The target is a zinc ribbon domain-containing protein from Treponema. Its binding site runs along the helical C-terminal part of the sequence shown, where a stripe of leucines and other nonpolar side chains is bordered by charged residues.

Target sequence: MEKLCVCKECGRIIDREFIYCPWCGEARLNIRERNSMEAVFDRLIESQNQCRDKQVETLKDRLDELDRELSTLALSVEMHR

Starting design, a 69-residue minibinder with two helices: PSSMEVEMALSELVMGLEDVIRAIRNGEDAELPLAEAQRLMRRARRLDRELVEQAMRMRLHNHGLVHAQ

The predicted pose of the binder on its target:
């Protein structure tokens, strides 16, 4: 009973221990293996997002610094008019 | 425009701002370069807002699903 399963692609009964269906050739991935691959993709995407977030944060920090410098220069210009 | 394009445009604006501010500090006539620097700062702030908005849209999307960029 637990040794048999139904192939989701062709609907034939196969041995649960088969890595692929001998009738249609479809590779068997259980739900745990699919979720593991999605977890790897999630981790990769999050790593890319974190790298991009750091780059954007650096630009924002620099822009804030330049804004302060520009404000100081604007005051200096007004004082020397 | 993509977030990559907006980020590149912002980076170019930051570099341009640095150049104009350096020119002001080096004793060039400050009134025209100051006005230009203030215009560049306003453009840079618009692009920064766009990046924040794009990042928020991306995070809302990613909470429901995993996507390649």
């Amino acid at each position: 009973m637990e040794k048999l399963c139904v192939c989701k692609e062709c609907g034939r009964i196969i041995d649960r221990e088969f890595i692929y269906c001998p009738w249609c050739g479809e590779a068997r991935l259980n739900i745990r293996e699919r979720n593991s691959m999605e977890a790897v993709f999630d981790r990769l995407i999050e790593s890319q997002n974190q790298c991009r977030d750091k780059q954007v944060e650096t630009l924002k920090d620099r822009l804030d610094e330049l804004d302060r410098e520009l404000s100081t220069l604007a005051l200096s210009v007004e004082m020397h008019r | 425009p993509s977030s990559m394009e907006v980020e590149m445009a912002l980076s170019e604006l930051v570099m341009g701002l640095e150049d104009v501010i350096r020119a002001i500090r080096n004793g060039e006539d400050a009134e025209l370069p100051l006005a230009e620097a203030q215009r560049l700062m306003r453009r840079a702030r618009r692009l920064d807002r766009e990046l924040v908005e794009q990042a928020m849209r991306m995070r809302l999307h990613n909470h429901g699903l995993v996507h390649a960029q």

All structures and outcomes here are computed, so every verdict on binding comes from a predicted interface and none from measurement. Each design is made from the incumbent, the best binder so far, and compared with it. Mutations are always in the binder.

Design 1. Leu10, in the binder's first helix, rests against target Leu59. What does Leu10Ile do?

Result: Predicted affinity decreases, and the starting design remains the incumbent. The variant cannot be placed reliably on the target, so its contacts are unknown. Isoleucine branches closer to the backbone than leucine and may fit this helical position less comfortably.

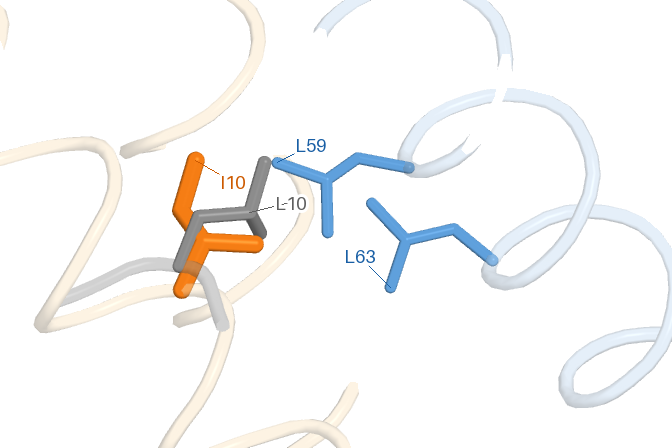
Leu10Ile near target Leu59 and Leu63, with the old side chain in gray, the new one in orange and target residues in blue. Each close-up shows one of several predicted models, with close polar atoms joined by dashes; the text follows the consensus of the predictions, so the two can differ.

Design 2. Binder Ile21 lies against target Leu66 and Leu73, while Arg59, in the second helix, forms a salt bridge with target Asp53. How does Ile21Met/Arg59Leu compare?

Result: It scores about level with the incumbent and is not kept. Its binding geometry is uncertain, and the two mutations could be individually neutral or could offset each other.

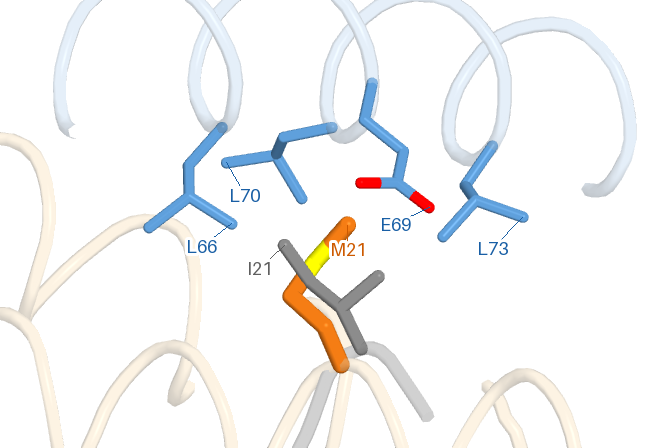
Ile21Met beside target Leu66, Glu69, Leu70 and Leu73.

Design 3. Binder Val14 contacts target Arg62. What follows from Val14Ala?

Result: The design scores below the incumbent. No dependable model of the complex emerges, though removing two methyl groups may cost packing that this version of the interface needs.

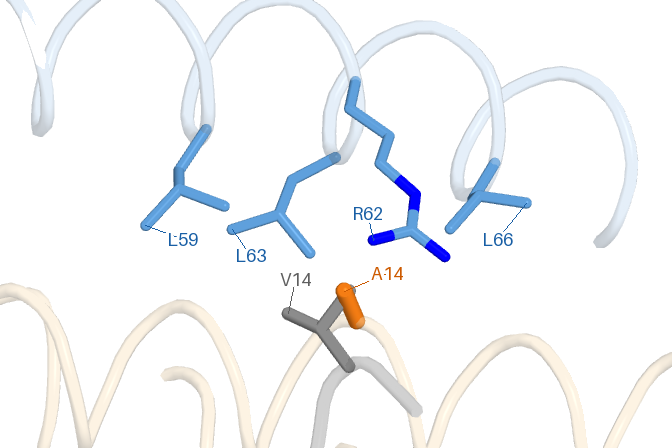
Val14Ala with target Leu59, Arg62, Leu63 and Leu66.

Design 4. Binder Ile21 touches target Leu66 and Leu73, whereas binder Asn62 has no consistent partner. What is the effect of Ile21Ala/Asn62Gln?

Result: Predicted affinity decreases, and the binder's placement is unresolved. Alanine may cover the two leucines poorly, but neither mutation is tested alone.

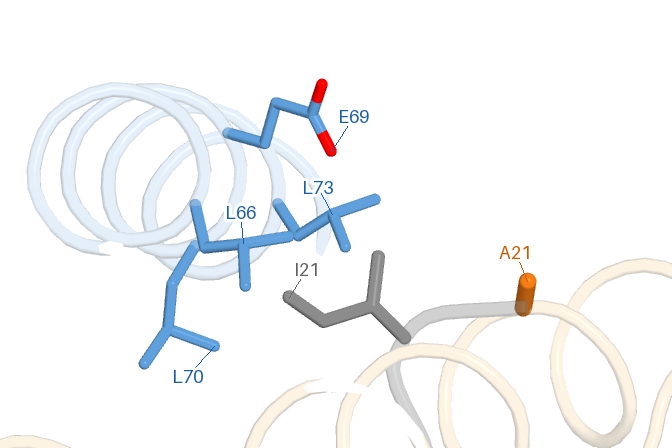
Ile21Ala overlaid on the earlier design's pose, with target Leu66, Glu69, Leu70 and Leu73.

Design 5. Ala68, in the binder's tail, makes no lasting contact with the target. How does Ala68Val fare?

Result: Predicted affinity is essentially unchanged, and the incumbent stays. Valine finds no partner either, which probably explains the indifference. Elsewhere, binder Glu7 picks up a contact with target Val56.

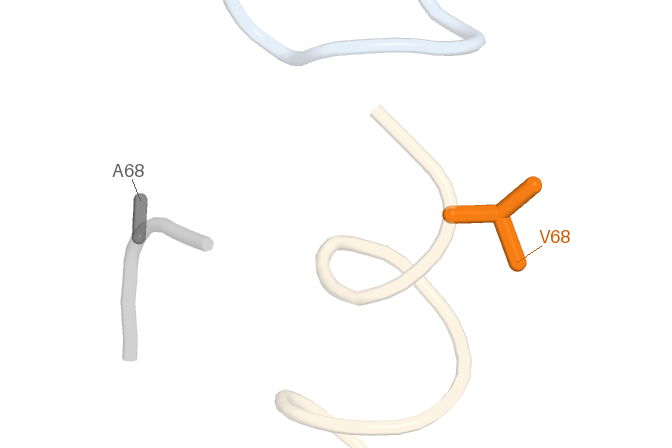
Ala68Val, with the old binder overlaid on the new pose and no target residue near enough to draw.

Design 6. Val66, late in the binder's second helix, only grazes target Asp42. What happens with Val66Ala?

Result: The two designs score about the same, so valine is retained. Alanine loses the glancing contact, which apparently contributes little.

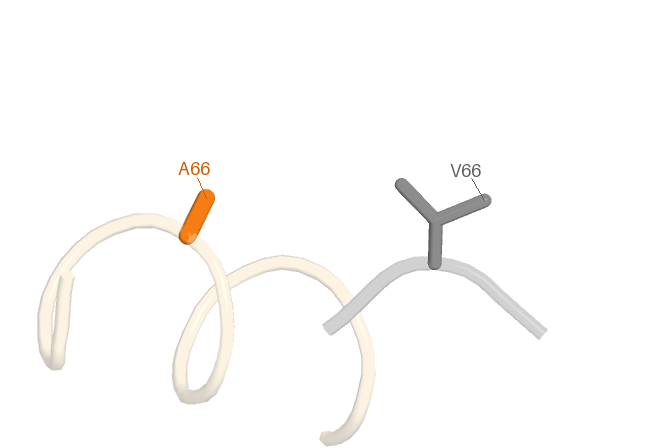
Val66Ala, with the old binder superimposed on the new pose and no target residue within drawing range.

Design 7. Val66His puts a polar ring in place of the same valine, at the edge of target Asp42. Where does this design score?

Result: It roughly ties with the incumbent and is set aside. His66 does not engage the target steadily. Binder Glu7 gains contact with target Val56, while binder Leu34 loses target Leu70. Position 66 seems tolerant in this arrangement.

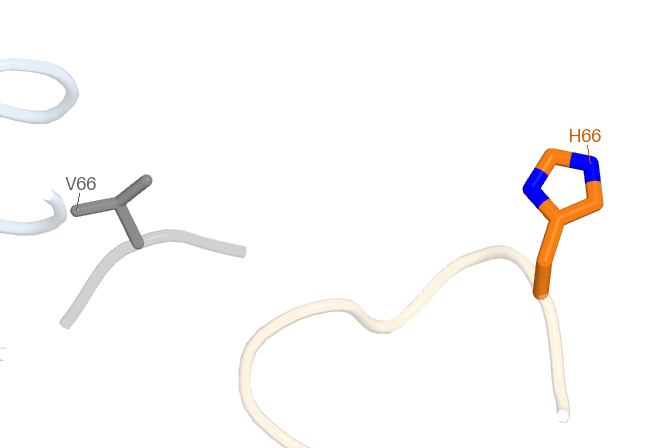
Val66His, with the old binder laid over the new pose and no target residue close enough to show.

Design 8. Binder Glu18 leans on target Arg62 and Leu66 and forms a salt bridge with that arginine, while binder Ala68 has no regular partner. What does Glu18Trp/Ala68Gln do?

Result: Predicted affinity decreases, with no trustworthy placement of the binder. Trading a complementary charge for a bulky ring is a plausible cause, although the tail mutation cannot be excluded.

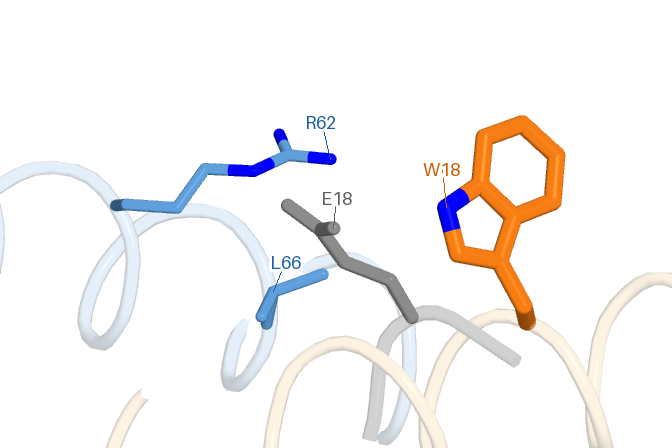
Glu18Trp overlaid on the earlier design's pose, beside target Arg62 and Leu66.

Design 9. Binder Val14 contacts target Arg62, and Asp48, in the second helix, just brushes target Lys60 and Leu63. How does Val14Ala/Asp48His compare?

Result: It scores far above the incumbent and replaces it, carrying both mutations forward. His48 hydrogen-bonds to the backbone of target Val56 and nestles among Val56, Leu59, Lys60 and Leu63. Ala14 only skims target Leu66. The binder shifts, so that its Val6 and Glu7 take over target Leu59 from Leu10 and Ser11, and its Leu10 replaces Glu18 in packing against target Arg62.

Because Val14Ala alone scores below the start, His48 is the likely source of the gain, though it may depend on having alanine at position 14. Histidine offers both a ring for nonpolar packing and a hydrogen-bond donor, which a charged aspartate side chain lacks.

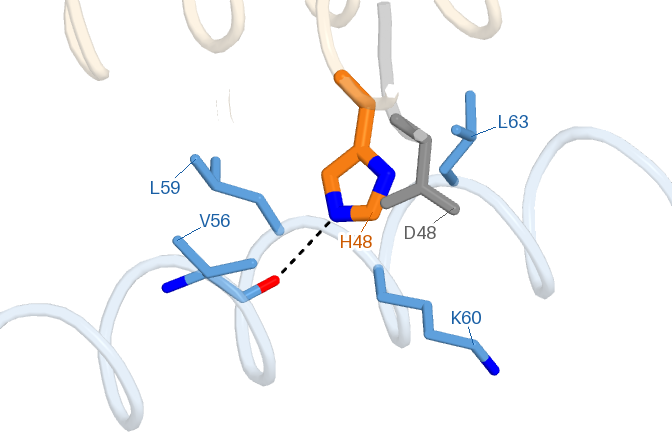
Asp48His among target Val56, Leu59, Lys60 and Leu63.

Design 10. In the new incumbent, binder Ala37 lightly touches target Leu70. Binder Arg59 forms salt bridges with target Glu46 and Asp53 and lies against Asn49. What comes of Ala37Asn/Arg59Lys?

Result: Predicted affinity decreases sharply. The binder adopts a different pose, in which neither new residue holds a target contact. Lysine may be unable to span two carboxylates as arginine does, or polar asparagine may sit badly beside a leucine; the pair does not separate these explanations.

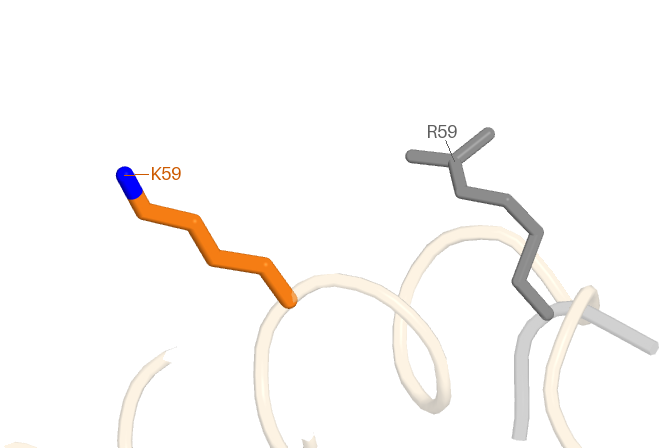
Arg59Lys, with the old binder overlaid on the new pose and no target residue near enough to appear.

Design 11. Binder Arg45 rests on target Leu63 and forms salt bridges with Asp64 and Asp67. What is the effect of Arg45Phe?

Result: The variant scores below the incumbent. Phe45 contacts target Lys60, Leu63 and Asp67 but cannot form salt bridges, and a large nonpolar ring may suit this acidic edge poorly. The first helix also changes partners: Ser3 and Glu7 make polar contacts with target Arg52, Val6 and Glu7 leave target Leu59, and Leu10 moves from target Arg62 to Leu59.

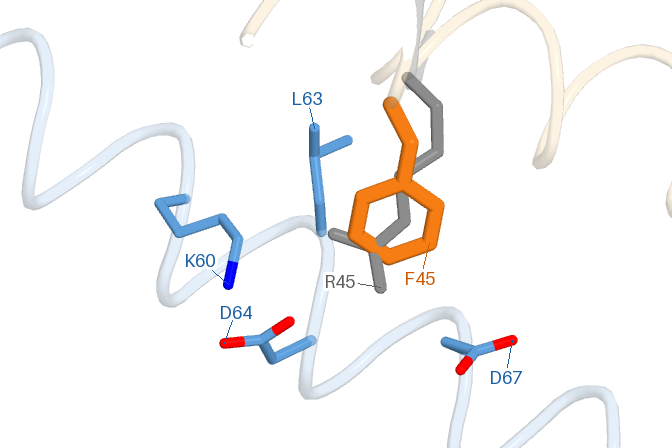
Arg45Phe with target Lys60, Leu63, Asp64 and Asp67.

Design 12. Binder Leu10 sits against target Arg62, Leu63 and Leu66, and binder Arg45 engages target Leu63, Asp64 and Asp67. How does Leu10Lys/Arg45Tyr fare?

Result: There is a large decrease in predicted affinity, and the complex cannot be modelled with confidence. Lysine would bring positive charge next to two leucines and an arginine, while tyrosine would put a ring beside the aspartates. Either could contribute.

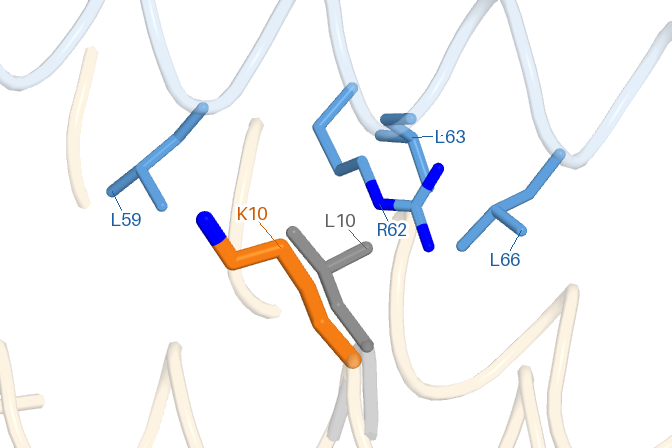
Leu10Lys overlaid on the earlier design's pose, with target Leu59, Arg62, Leu63 and Leu66.

Design 13. Arg45Asn puts a short, neutral amide where the binder's arginine reaches target Leu63, Asp64 and Asp67. What happens to predicted affinity?

Result: It decreases greatly. Asn45 keeps only a faint contact with target Leu63, and the binder shifts. Its Leu10 gains target Leu59 as Glu7 loses it, Ala30 parts from target Val77, and His48 loses its hydrogen bond to target Val56. The cost may reflect this wider disturbance more than the missing salt bridges alone.

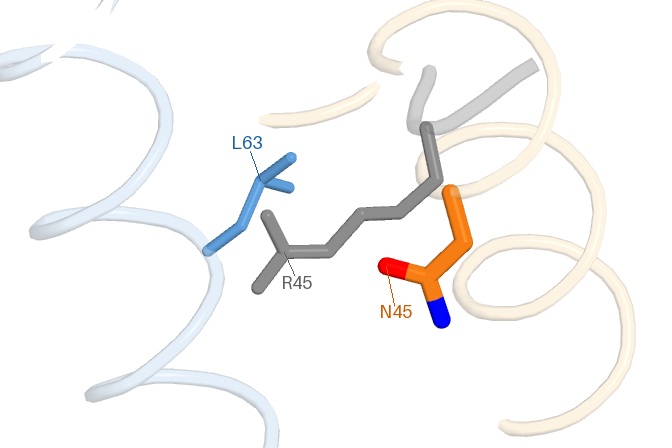
Arg45Asn near target Leu63, with the old binder superimposed on the new pose.

Design 14. Val52, one turn beyond His48 in the binder, makes marginal contact with target Val56. What does Val52Ala do?

Result: Predicted affinity increases, and this design becomes the incumbent. Ala52 touches target Val56 just as lightly, and binder Glu7 loses target Leu59, so the contacts do not explain the gain. Alanine's stronger preference for helices is one possibility.

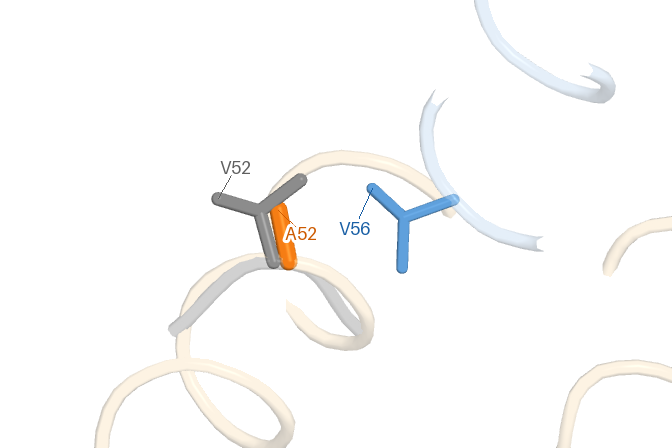
Val52Ala beside target Val56.

Design 15. Binder Leu10 still meets target Arg62, Leu63 and Leu66, while binder Arg45 touches target Leu63 and pairs with Asp64 and Asp67. Where does Leu10Ala/Arg45Ala score?

Result: It comes out about even with the incumbent and is not adopted. Both alanines graze target Leu63, and Ala10 also brushes Leu66. Binder Ala44 takes over from Met41 against target Leu63, and binder Glu7 regains target Leu59. Neither long side chain appears indispensable here, so the earlier losses at these positions may owe more to what is introduced than to what is removed, although the backgrounds differ.

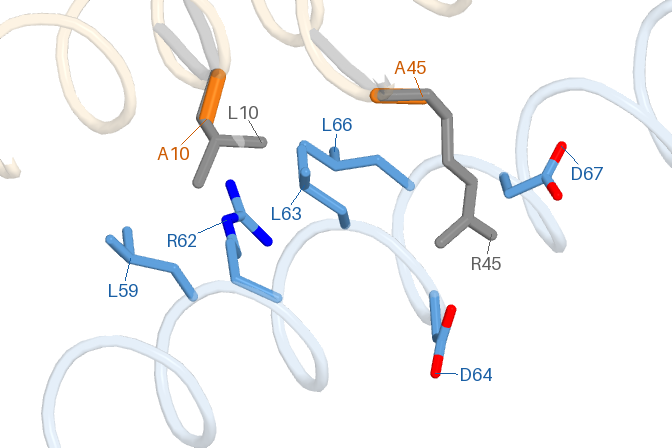
Leu10Ala/Arg45Ala with target Leu59, Arg62, Leu63, Asp64, Leu66 and Asp67.

Design 16. Ala30, near the beginning of the binder's second helix, lies against target Val77. What follows from Ala30Gly?

Result: The design scores far below the incumbent. Gly30 has no stable contact, binder Val6 loses target Leu59, and binder Leu10 loses target Arg62 and Leu66. Binder Ala14 and Glu18 now engage that arginine, with Glu18 also reaching Leu66. Glycine removes a packing methyl group and may loosen the helix as well.

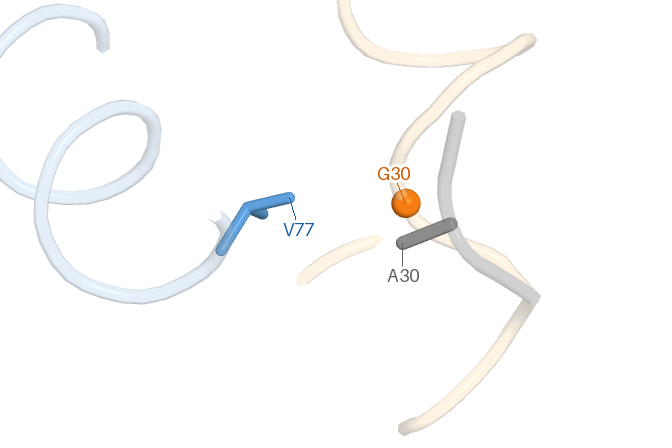
Ala30Gly next to target Val77.

Design 17. Binder Leu13 contacts target Leu66, and binder Ala30 contacts target Val77. How does Leu13Trp/Ala30Leu compare?

Result: Predicted affinity decreases steeply, and no reliable binding arrangement is found. Both mutations add bulk where the helices already meet, so crowding is plausible, but it cannot be assigned to either one.

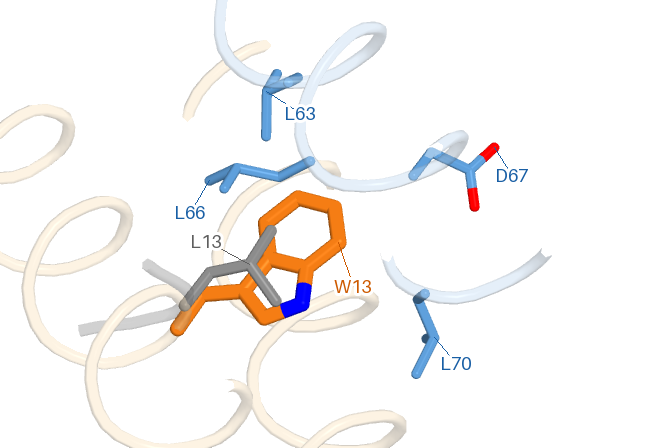
Leu13Trp with target Leu63, Leu66, Asp67 and Leu70.

The best binder overall is design 14, which carries Val14Ala/Asp48His/Val52Ala. It scores far above the start, and its interface is predicted with confidence.

Final sequence: PSSMEVEMALSELAMGLEDVIRAIRNGEDAELPLAEAQRLMRRARRLHRELAEQAMRMRLHNHGLVHAQ

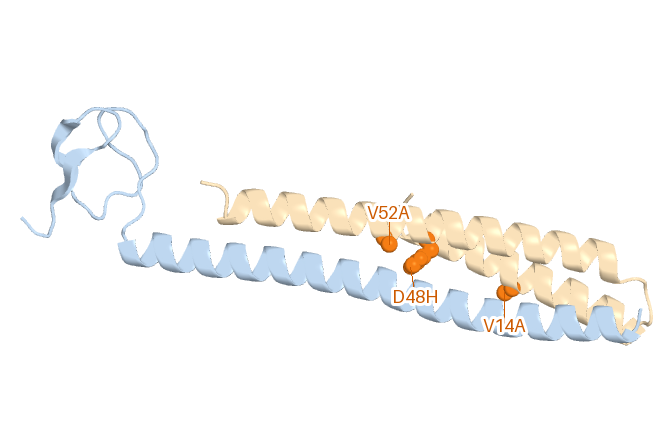
The whole final complex, with the target in pale blue, the binder in pale orange and side chains that differ from the start as orange spheres.

The predictions favor a binder that covers the target's nonpolar stripe with two helices. From the first, aliphatic side chains at positions 6, 10, 13, 17, 20, 21 and 24 follow target Leu59, Leu63, Leu66, Leu70, Leu73 and Val77. From the second, Ala30, Leu34, Gln38 and Met41 cover the same stripe. The strongest evidence is for histidine at binder position 48, tested alongside Ala14, where it combines packing with a hydrogen bond to the target backbone. Alanine is preferred to valine at binder position 52 and to glycine at position 30.

Around this core, the modelled charges are complementary: binder Glu31 pairs with target Arg81, binder Arg45 with target Asp64 and Asp67, and binder Arg59 with target Glu46 and Asp53. Not every modelled contact is required, since alanines at binder positions 10 and 45 are tolerated together. Single mutations at positions 66 and 68 make little difference in the starting design.

The predictions argue against isoleucine at binder position 10, phenylalanine or asparagine at 45, glycine at 30, and alanine at 14 without His48. With less certainty, because these mutations come in pairs, they also favor keeping Ile21 and Arg59, avoiding lysine at 10 and asparagine at 37, and adding no bulk at 13, 18 or 30.